The starting design was an antibody Fv modelled against a glutaredoxin domain-containing protein from Actinomycetota, with its heavy chain lying mostly over target loops and its light chain reaching a neighbouring helix. All structures and binding outcomes here were computed, and none came from an assay.

Target sequence: MSEIVLYGADWCGDCRRAKAWLREHEVPFTDVDVEHDDAARDKAIEIAGGRKNIPVIVLPDGAVLVEPTTTQLAQAIKR

Starting Fv: VH: DVQLQESGPGLVKPSQSLSLTCSVTGYVDKNSGRESWIRQFPGNKLEWMGYINVGGDTYFNPSLKSRFSITRDTSKNQFFLKLNSVTTEDTATYYCTRLEYGGTLKEFWGQGTSVTVSS VL: DIQLTQTTSSLSASLGDRVTISCRASQDIYKSLNWYQQKPDGTVKLLIYYASRLQSGVPSRFTASGSGRDYSLAISNLEQEDIATYFCQQSFSEVPTFGGGTKLEIK

Computed backbone of the complex, before any changes:
Amino acid sequence: MSEIVLYGADWCGDCRRAKAWLREHEVPFTDVDVEHDDAARDKAIEIAGGRKNIPVIVLPDGAVLVEPTTTQLAQAIKR
Amino acid sequence: DVQLQESGPGLVKPSQSLSLTCSVTGYVDKNSGRESWIRQFPGNKLEWMGYINVGGDTYFNPSLKSRFSITRDTSKNQFFLKLNSVTTEDTATYYCTRLEYGGTLKEFWGQGTSVTVSS
Amino acid sequence: DIQLTQTTSSLSASLGDRVTISCRASQDIYKSLNWYQQKPDGTVKLLIYYASRLQSGVPSRFTASGSGRDYSLAISNLEQEDIATYFCQQSFSEVPTFGGGTKLEIK
Repeated sequence: MSEIVLYGADWCGDCRRAKAWLREHEVPFTDVDVEHDDAARDKAIEIAGGRKNIPVIVLPDGAVLVEPTTTQLAQAIKR
Repeated sequence: DVQLQESGPGLVKPSQSLSLTCSVTGYVDKNSGRESWIRQFPGNKLEWMGYINVGGDTYFNPSLKSRFSITRDTSKNQFFLKLNSVTTEDTATYYCTRLEYGGTLKEFWGQGTSVTVSS
Repeated sequence: DIQLTQTTSSLSASLGDRVTISCRASQDIYKSLNWYQQKPDGTVKLLIYYASRLQSGVPSRFTASGSGRDYSLAISNLEQEDIATYFCQQSFSEVPTFGGGTKLEIK
């Protein structure tokens, strides 16, 4: 089954906050590091439509969130 | 390589709206960025006000409630602050900032513009 | 809101000295801590992000460390251009907050 994929970097506060929310709510996700992996970074940009902003979060249904707030993330998961 | 400059009135009367412009010059990566407003009160306290990102999403400090908005004009590389119903407590130096994403984090600040709210 | 405390509001030092500025958060912020320099003319720039990473173009005599709730900025071999107020900022919460600042003067 597909699970949430989060593209982010350790230095990114928004990325850390999104991951903390997912862990707190026991939502499984794959954490993909874009800082030390150029291919992962290029893929995240492609998924985000050319945007370089992080986090990029891909939901199981293929929906893409770029820099979501905690509220936006929660709403997208519950839908 | 990216430079930011605030502009707007330095004096606003209470109950009116404050409008400021941030002009962004230099090499601007249109596929990257988070643009923000930050203000500094007399006595040095800094307050983050909110952002607008490349996708047009906004998030604002709840302390400003519905008084505050950010808009932008990407054709002119400008973004704007509007703060409604100002009081003397909104007297501050206002800074615009731009965060760019790359292999590392890059953050740029304007020089700041002083705004006094007074009768 | 996450509160950041810089207990030293001002300090004086001599050219060539080393100084350390402290910042304590009201909770764990997982190294989501930045340092800013504000010059006397009001201009601000980012020095350090993610607790210890030096921003491009910042002299290597600036260093920083910390984790959990406790963070510090050190400036070695002080120069005249280092006269400034230094602010910490947390970027862990959705509303970033700043410390009260530490004003550095050269005597």

Residues are numbered sequentially along each chain, not by an antibody scheme. CDR-H1 ran along the target loop from G50 to N53, and heavy R34 formed salt bridges with target D14 and E67. Heavy Y101, heavy L105, light Y49 and light Y50 surrounded target W11, while CDR-L3 met target R16, R17 and T70.

In round 1, the heavy G33Y + heavy Y101W variant was predicted to bind far worse than the starting design. Heavy G33 had made a backbone hydrogen bond to target N53, and heavy Y101 had rested against target W11, K52, N53 and I54 while hydrogen bonding to E67. The added bulk may have crowded this region, but the variant could not be placed reliably.

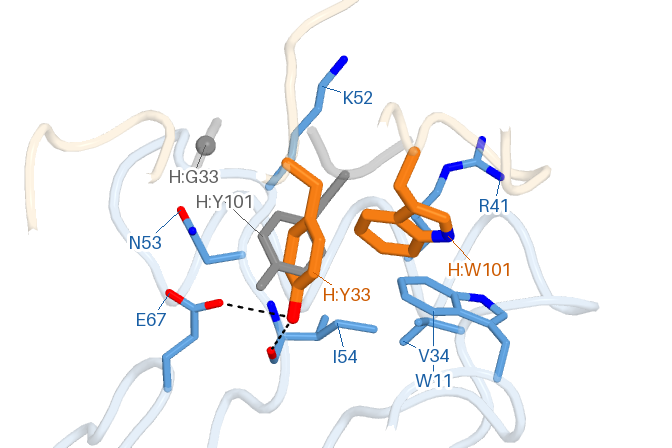
Heavy G33Y and Y101W near target W11, K52, N53 and E67, with old side chains in gray, new ones in orange and target residues in blue. Each close-up shows one of several predicted models, with close polar atoms joined by dashes; the text goes by what most predictions agree on, which may be fewer bonds.

In round 2, predicted binding by heavy Y101F + heavy G102F + light S93P fell far behind that of the parent sequence, still the starting design. Phenylalanine lacks the hydroxyl of heavy Y101, a ring at heavy 102 added bulk near target R41, and proline could have distorted the light S93 backbone that bonded to target R17. No dependable pose emerged to separate these possibilities.

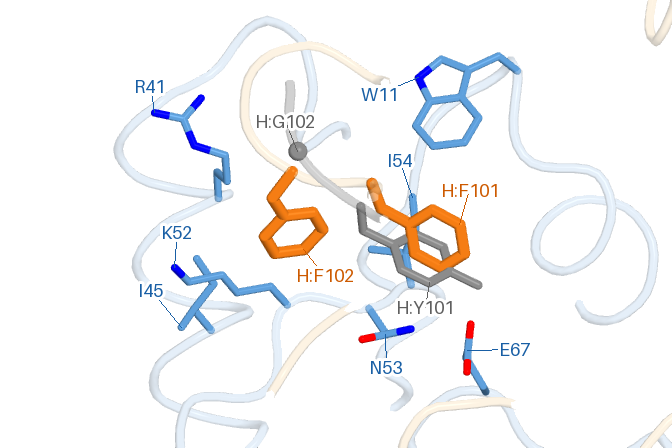
Heavy Y101F and G102F beside target W11, R41, N53 and E67.

With heavy R34Y + heavy D57S in round 3, binding was expected to decrease relative to the parent sequence. The tyrosine exchanged salt bridges with target D14 and E67 for packing on C12, whereas heavy D57 had only grazed target V66. The Fv shifted, bringing heavy Y51 to target G13 and D14 but breaking CDR-H1 contacts with target K52 and N53. Losing the arginine seemed the likelier cause.

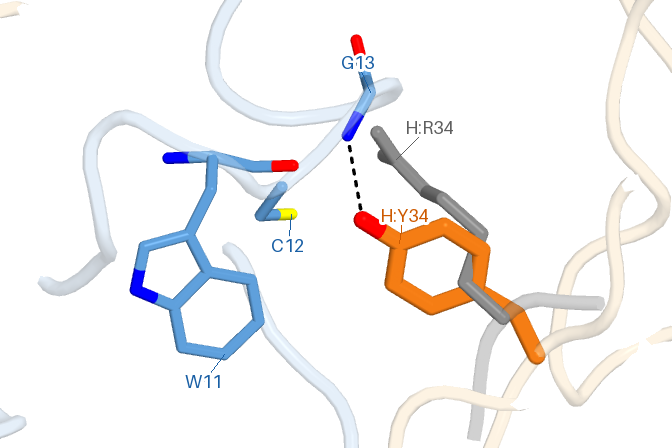
Heavy R34Y near target W11, C12 and G13, with the old binder overlaid on the new pose.

Round 4's heavy Y59N + heavy Y101N + light E94W variant was predicted to bind worse than the parent sequence. It removed the rings that lay on target T69 and W11, along with the glutamate that paired with target R17 and hydrogen bonded to T70. Its placement was too uncertain to show what replaced those contacts.

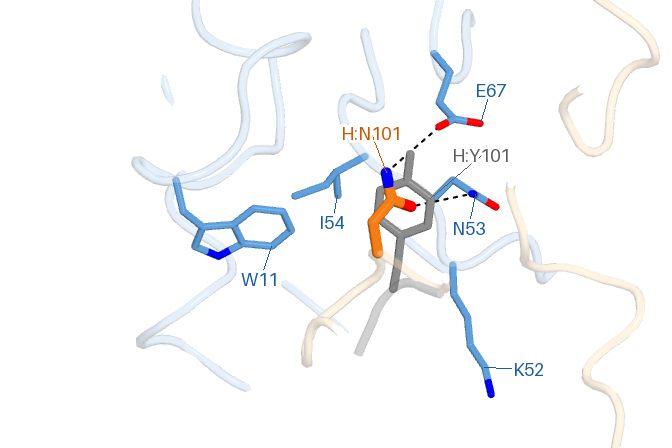
Heavy Y101N among target W11, K52, N53, I54 and E67.

In round 5, modelled binding by heavy D29E + heavy R34S trailed that of the parent sequence by a wide margin. Heavy D29 had formed a salt bridge with target K52, and heavy R34 with target D14 and E67. The variant found no convincing pose, plausibly because a short, neutral serine could not hold those acids, although the lengthened heavy 29 may also have contributed.

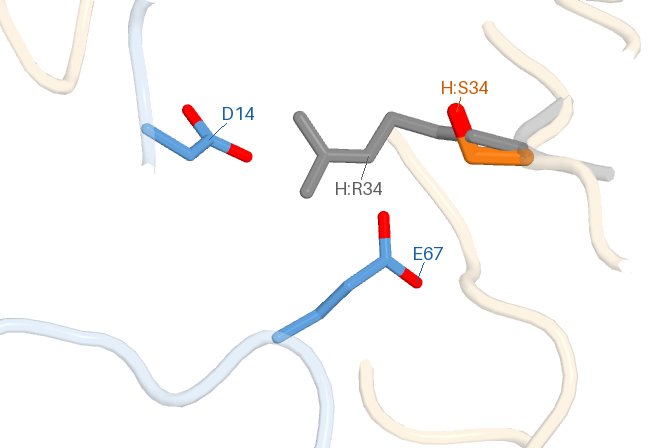
Heavy R34S with target D14 and E67, the variant overlaid on the earlier design's pose.

Once heavy G55V + heavy T104S were introduced in round 6, binding was expected to increase greatly, and this variant became the parent sequence. Heavy G55 had hardly reached target R51, but valine packed against both R51 and V66. Heavy 104 made no stable contact before or after, so the added nonpolar surface probably explained the gain. Elsewhere, heavy V54 settled on target N53, heavy D57 bonded to target Q72 and the light S91 backbone to target R17, while heavy N53 lost a hydrogen bond to target E67.

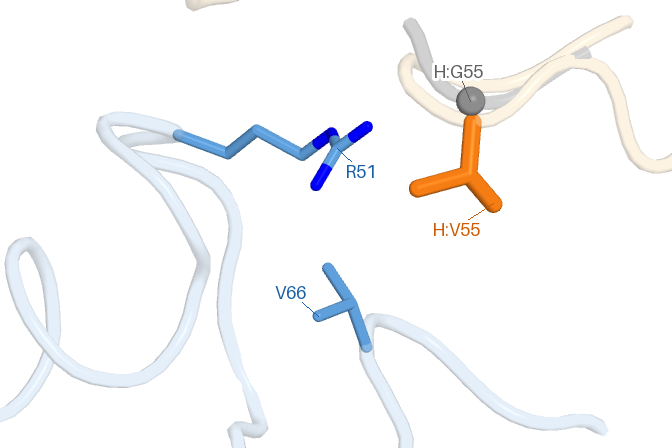
Heavy G55V next to target R51 and V66.

In round 7, the heavy N31Y + heavy S32L variant was predicted to bind far worse than the new parent sequence. Heavy N31 had packed on target G50 and bonded backbone to backbone with K52, while heavy S32 skimmed target K52 and N53. Larger side chains may have prevented this close approach, though there was no trustworthy pose to confirm it.

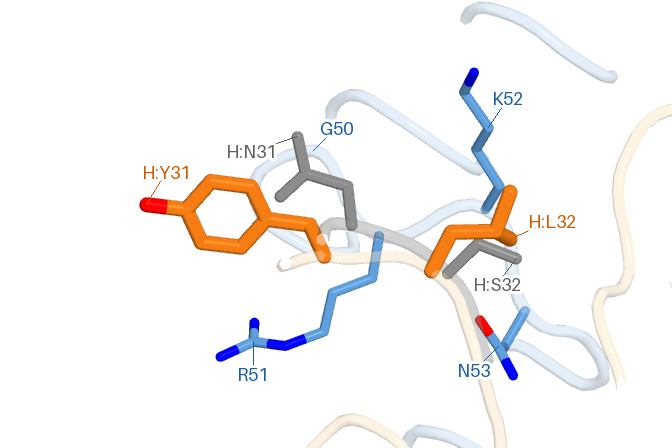
Heavy N31Y and S32L along target G50, R51, K52 and N53.

In round 8, predicted binding by heavy G33I + heavy L99N + heavy G103K surpassed that of the parent sequence, and all three mutations were kept. Where glycine had made no lasting contact, heavy K103 formed a salt bridge with target D38 and lay against R41. Lysine's long stem and charged tip suit that pairing, making it the likeliest contributor. Heavy I33 retained the backbone bond to target N53, and heavy 99 stayed out of steady contact.

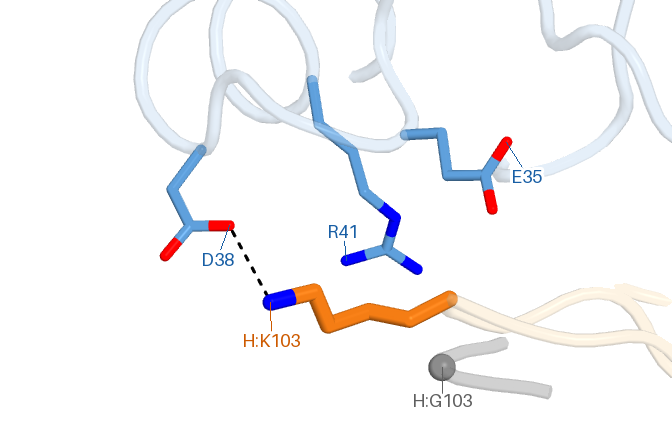
Heavy G103K near target E35, D38 and R41.

With heavy V54A + heavy V55F + heavy K103G in round 9, binding was expected to drop far below that of the parent sequence. Alanine gave up heavy V54's packing on target R51 and N53 and its backbone bond to E67, and glycine removed the salt bridge to target D38. Heavy F55 still covered target R51 and V66, so the two shortened side chains were the more probable causes.

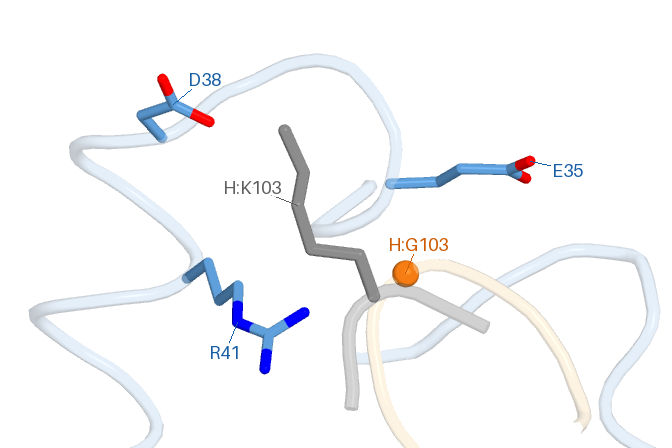
Heavy K103G alongside target E35, D38 and R41.

Round 10's light S91D + light S93T variant was predicted to bind better and became the parent sequence. Light D91 kept the backbone bond to target R17 and added a salt bridge with R16, a natural match for this basic stretch of helix. That apparently outweighed the costs: light 92 and 93 lost their backbone bonds to target R17, light E94 its packing there, and heavy Y101 its packing on target I54. Like charges also drew close, heavy R34 to target R17 and light E94 to target D14.

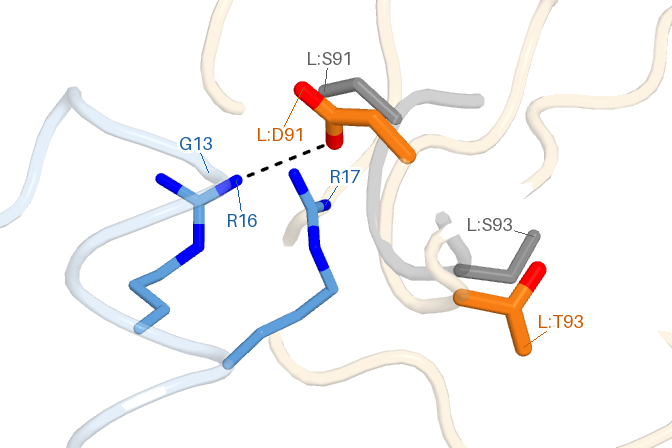
Light S91D and S93T beside target G13, R16 and R17.

In round 11, computed binding by heavy V54L + heavy Y101D lagged far behind that of the parent sequence. Heavy D101 still touched target W11, but it left N53 and put a negative charge near E67, probably an unfavorable pairing. Heavy L54 kept the packing on target R51 and N53 without the backbone bond to E67, and its CDR-H2 neighbours lost contacts with target V66 and E67.

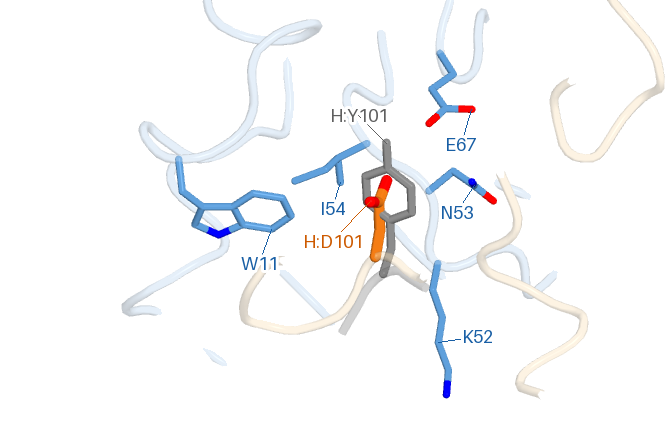
Heavy Y101D with target W11, N53 and E67.

Once heavy Y59N + heavy Y101S were made in round 12, binding was expected to stay level with the parent sequence, which was retained. Heavy N59 still packed on target T69, and heavy S101 kept target N53 while releasing W11. Heavy V54 lost its bond to target E67, perhaps offset by a heavy S32 backbone bond to target N53 and by light E94 packing on target R17 and T70. Neither tyrosine appeared essential in this background.

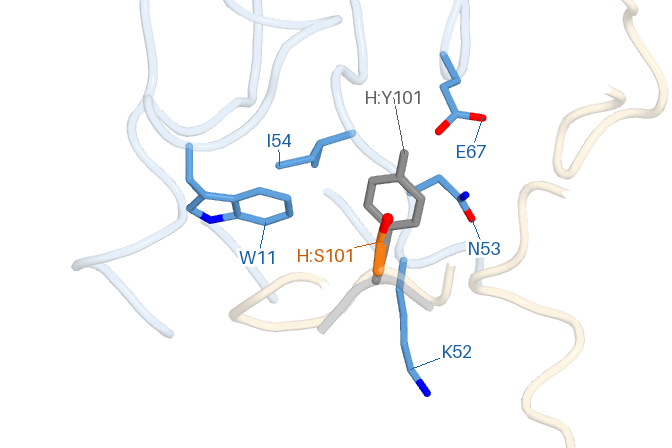
Heavy Y101S amid target W11, K52, N53, I54 and E67.

In round 13, the light R53N + light E94T variant was predicted to bind worse than the parent sequence. Light N53 lost the salt bridge to target E35. Light T94 merely brushed target R17, whereas glutamate had packed on T69 and hydrogen bonded to T70. Both shorter, neutral residues seemed unable to reach the old partners, and removing the like charge near target D14 did not make up for it.

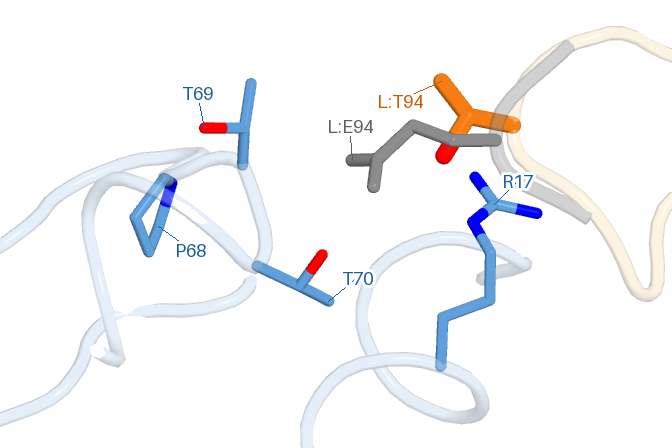
Light E94T near target R17, P68, T69 and T70.

In round 14, modelled binding by heavy V54K + light F92Q trailed that of the parent sequence. Lysine held none of the valine's contacts with target R51, N53 and E67, and heavy V55 came away from target V66. A flexible cation may be a poor neighbour for target R51. Light 92 made only glancing contact with target R17 in either form, which pointed toward the heavy mutation.

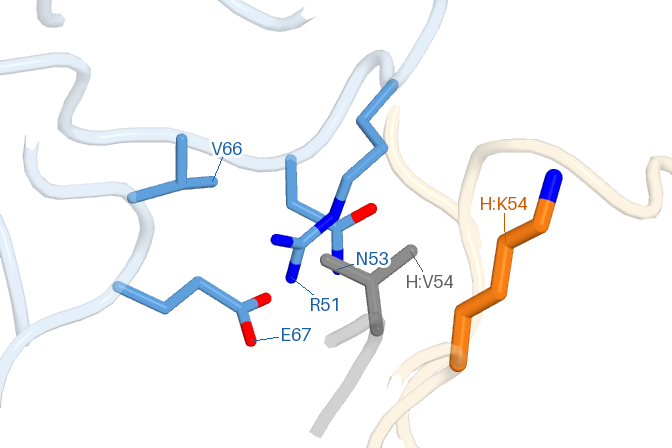
Heavy V54K with target R51, N53, V66 and E67.

With heavy I33L + heavy Y101S in round 15, binding was expected to match that of the parent sequence, and neither mutation was kept. Heavy L33 preserved the bond to target N53, consistent with a contact made through backbone. Heavy S101 lost the tyrosine's packing on target W11 and N53, and CDR-H2 lost contacts with target V66 and E67. Heavy S32 again gained a backbone bond to target N53, but the contacts did not fully explain this tolerance.

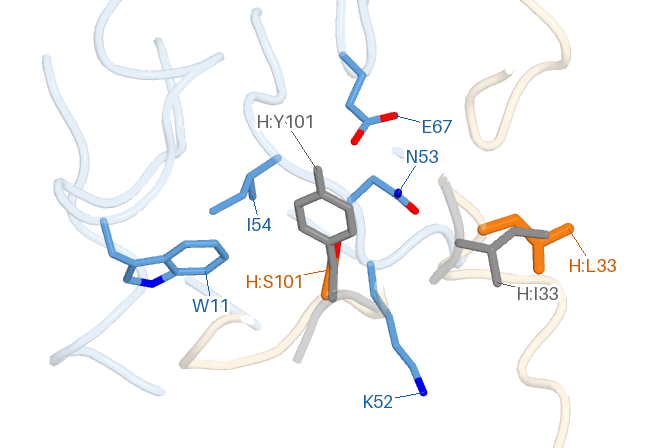
Heavy I33L and Y101S near target W11, K52, N53 and I54.

Round 16's heavy G102S + heavy L105F + light Y50D variant was predicted to bind far worse than the parent sequence. Light Y50 had lain across target D10, W11 and R16, heavy L105 had packed on target W11, and heavy G102 had just grazed it and R41. Replacing a ring with an acid beside target D10 could have been costly, as could crowding W11, but the bound arrangement remained unresolved.

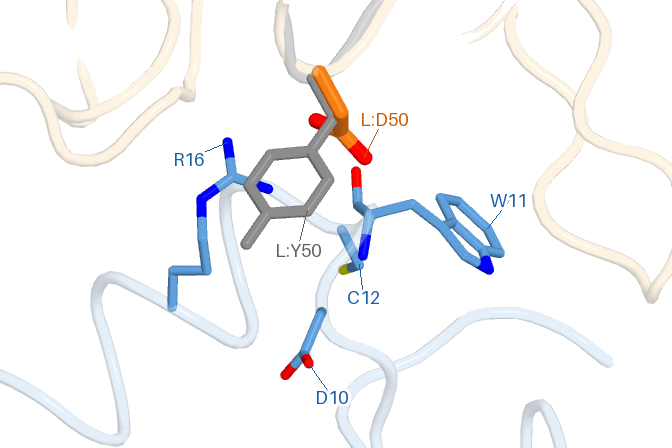
Light Y50D near target D10, W11 and R16, with the variant overlaid on the earlier design's pose.

In round 17, predicted binding by heavy R34Y + heavy V54S + heavy S104N fell far short of the parent sequence's. Heavy Y34 packed on target W11, C12 and D14 and hydrogen bonded to D14, E67 and the I54 backbone, yet the salt bridges were gone. As in round 3, the Fv moved and CDR-H1 lost contacts with target K52. Heavy S54 also surrendered the valine's packing, while heavy 104 lost only a faint touch on target W11. The tyrosine's new contacts apparently could not offset the wider disruption.

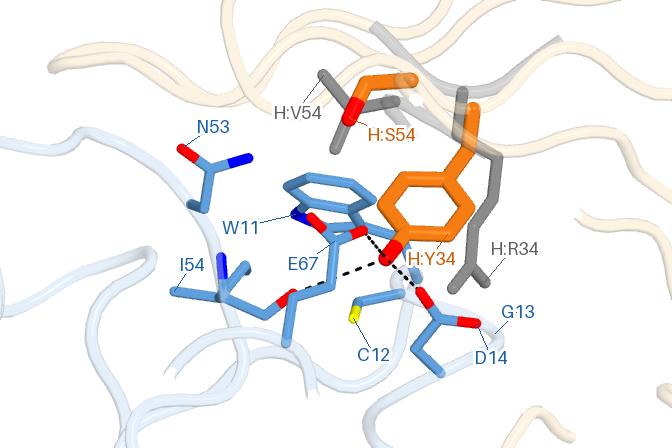
Heavy R34Y and V54S with target W11, D14, N53 and E67, the old binder overlaid on the new pose.

Once heavy D29E + heavy K103Y were introduced in round 18, binding was expected to decrease relative to the parent sequence. Heavy E29 lost the salt bridge to target K52 despite keeping its charge, suggesting that length mattered. Heavy Y103 still lay on target R41 but lacked the salt bridge to D38 and the backbone bond to W11. Heavy N31 also let go of target G50 and K52, although heavy S32 and Y101 gained contacts with the latter.

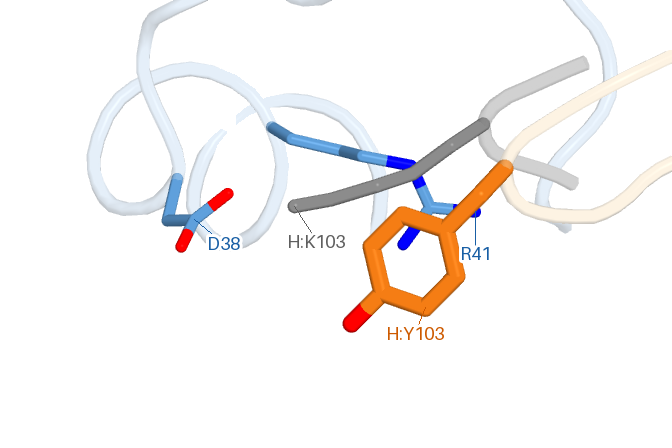
Heavy K103Y beside target D38 and R41.

The best design was the parent sequence established in round 10, predicted to bind far better than the start and modelled with a confident interface. It carried heavy G33I + G55V + L99N + G103K + T104S and light S91D + S93T.

Final Fv: VH: DVQLQESGPGLVKPSQSLSLTCSVTGYVDKNSIRESWIRQFPGNKLEWMGYINVVGDTYFNPSLKSRFSITRDTSKNQFFLKLNSVTTEDTATYYCTRNEYGKSLKEFWGQGTSVTVSS VL: DIQLTQTTSSLSASLGDRVTISCRASQDIYKSLNWYQQKPDGTVKLLIYYASRLQSGVPSRFTASGSGRDYSLAISNLEQEDIATYFCQQDFTEVPTFGGGTKLEIK

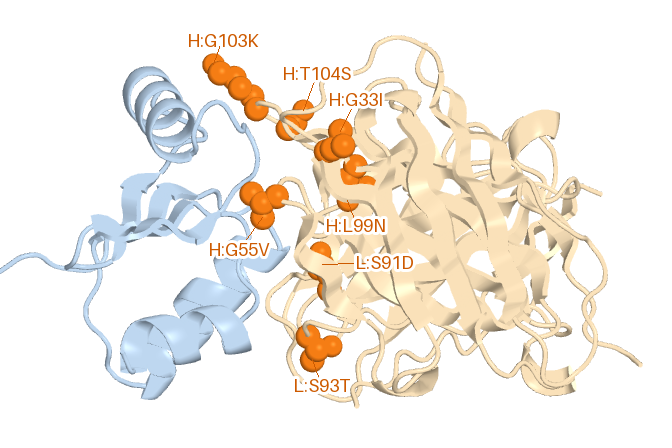
The whole final complex, with the target in pale blue, the binder in pale orange and side chains that differ from the start as orange spheres.

The predictions favored a binder that met this target's charges with opposite ones: arginine at heavy 34 for target D14 and E67, lysine at heavy 103 for target D38, aspartate at heavy 29 for target K52, aspartate at light 91 for target R16, and arginine at light 53 for target E35. They also favored compact nonpolar valines at heavy 54 and 55 against target R51, N53 and V66, and a glutamate at light 94 to reach target T70. Light Y49, light Y50 and heavy L105 supplied aromatic and aliphatic cover for target W11. Because every round combined mutations, each of these assignments remains an inference.

The predictions disfavored variants that replaced heavy R34, heavy V54 or light E94, lengthened heavy D29, or enlarged heavy N31, S32 or G102. The same went for those placing an acid at heavy 101 or light 50, near target E67 and D10. There was more latitude at heavy 33, which accepted isoleucine or leucine, at heavy 59, which accepted asparagine, and at heavy 101, which accepted serine in the improved background. Overall, they favored adding packing or a complementary charge where a small residue stood at the interface, while leaving CDR-H1 seated along the target loop from G50 to N53.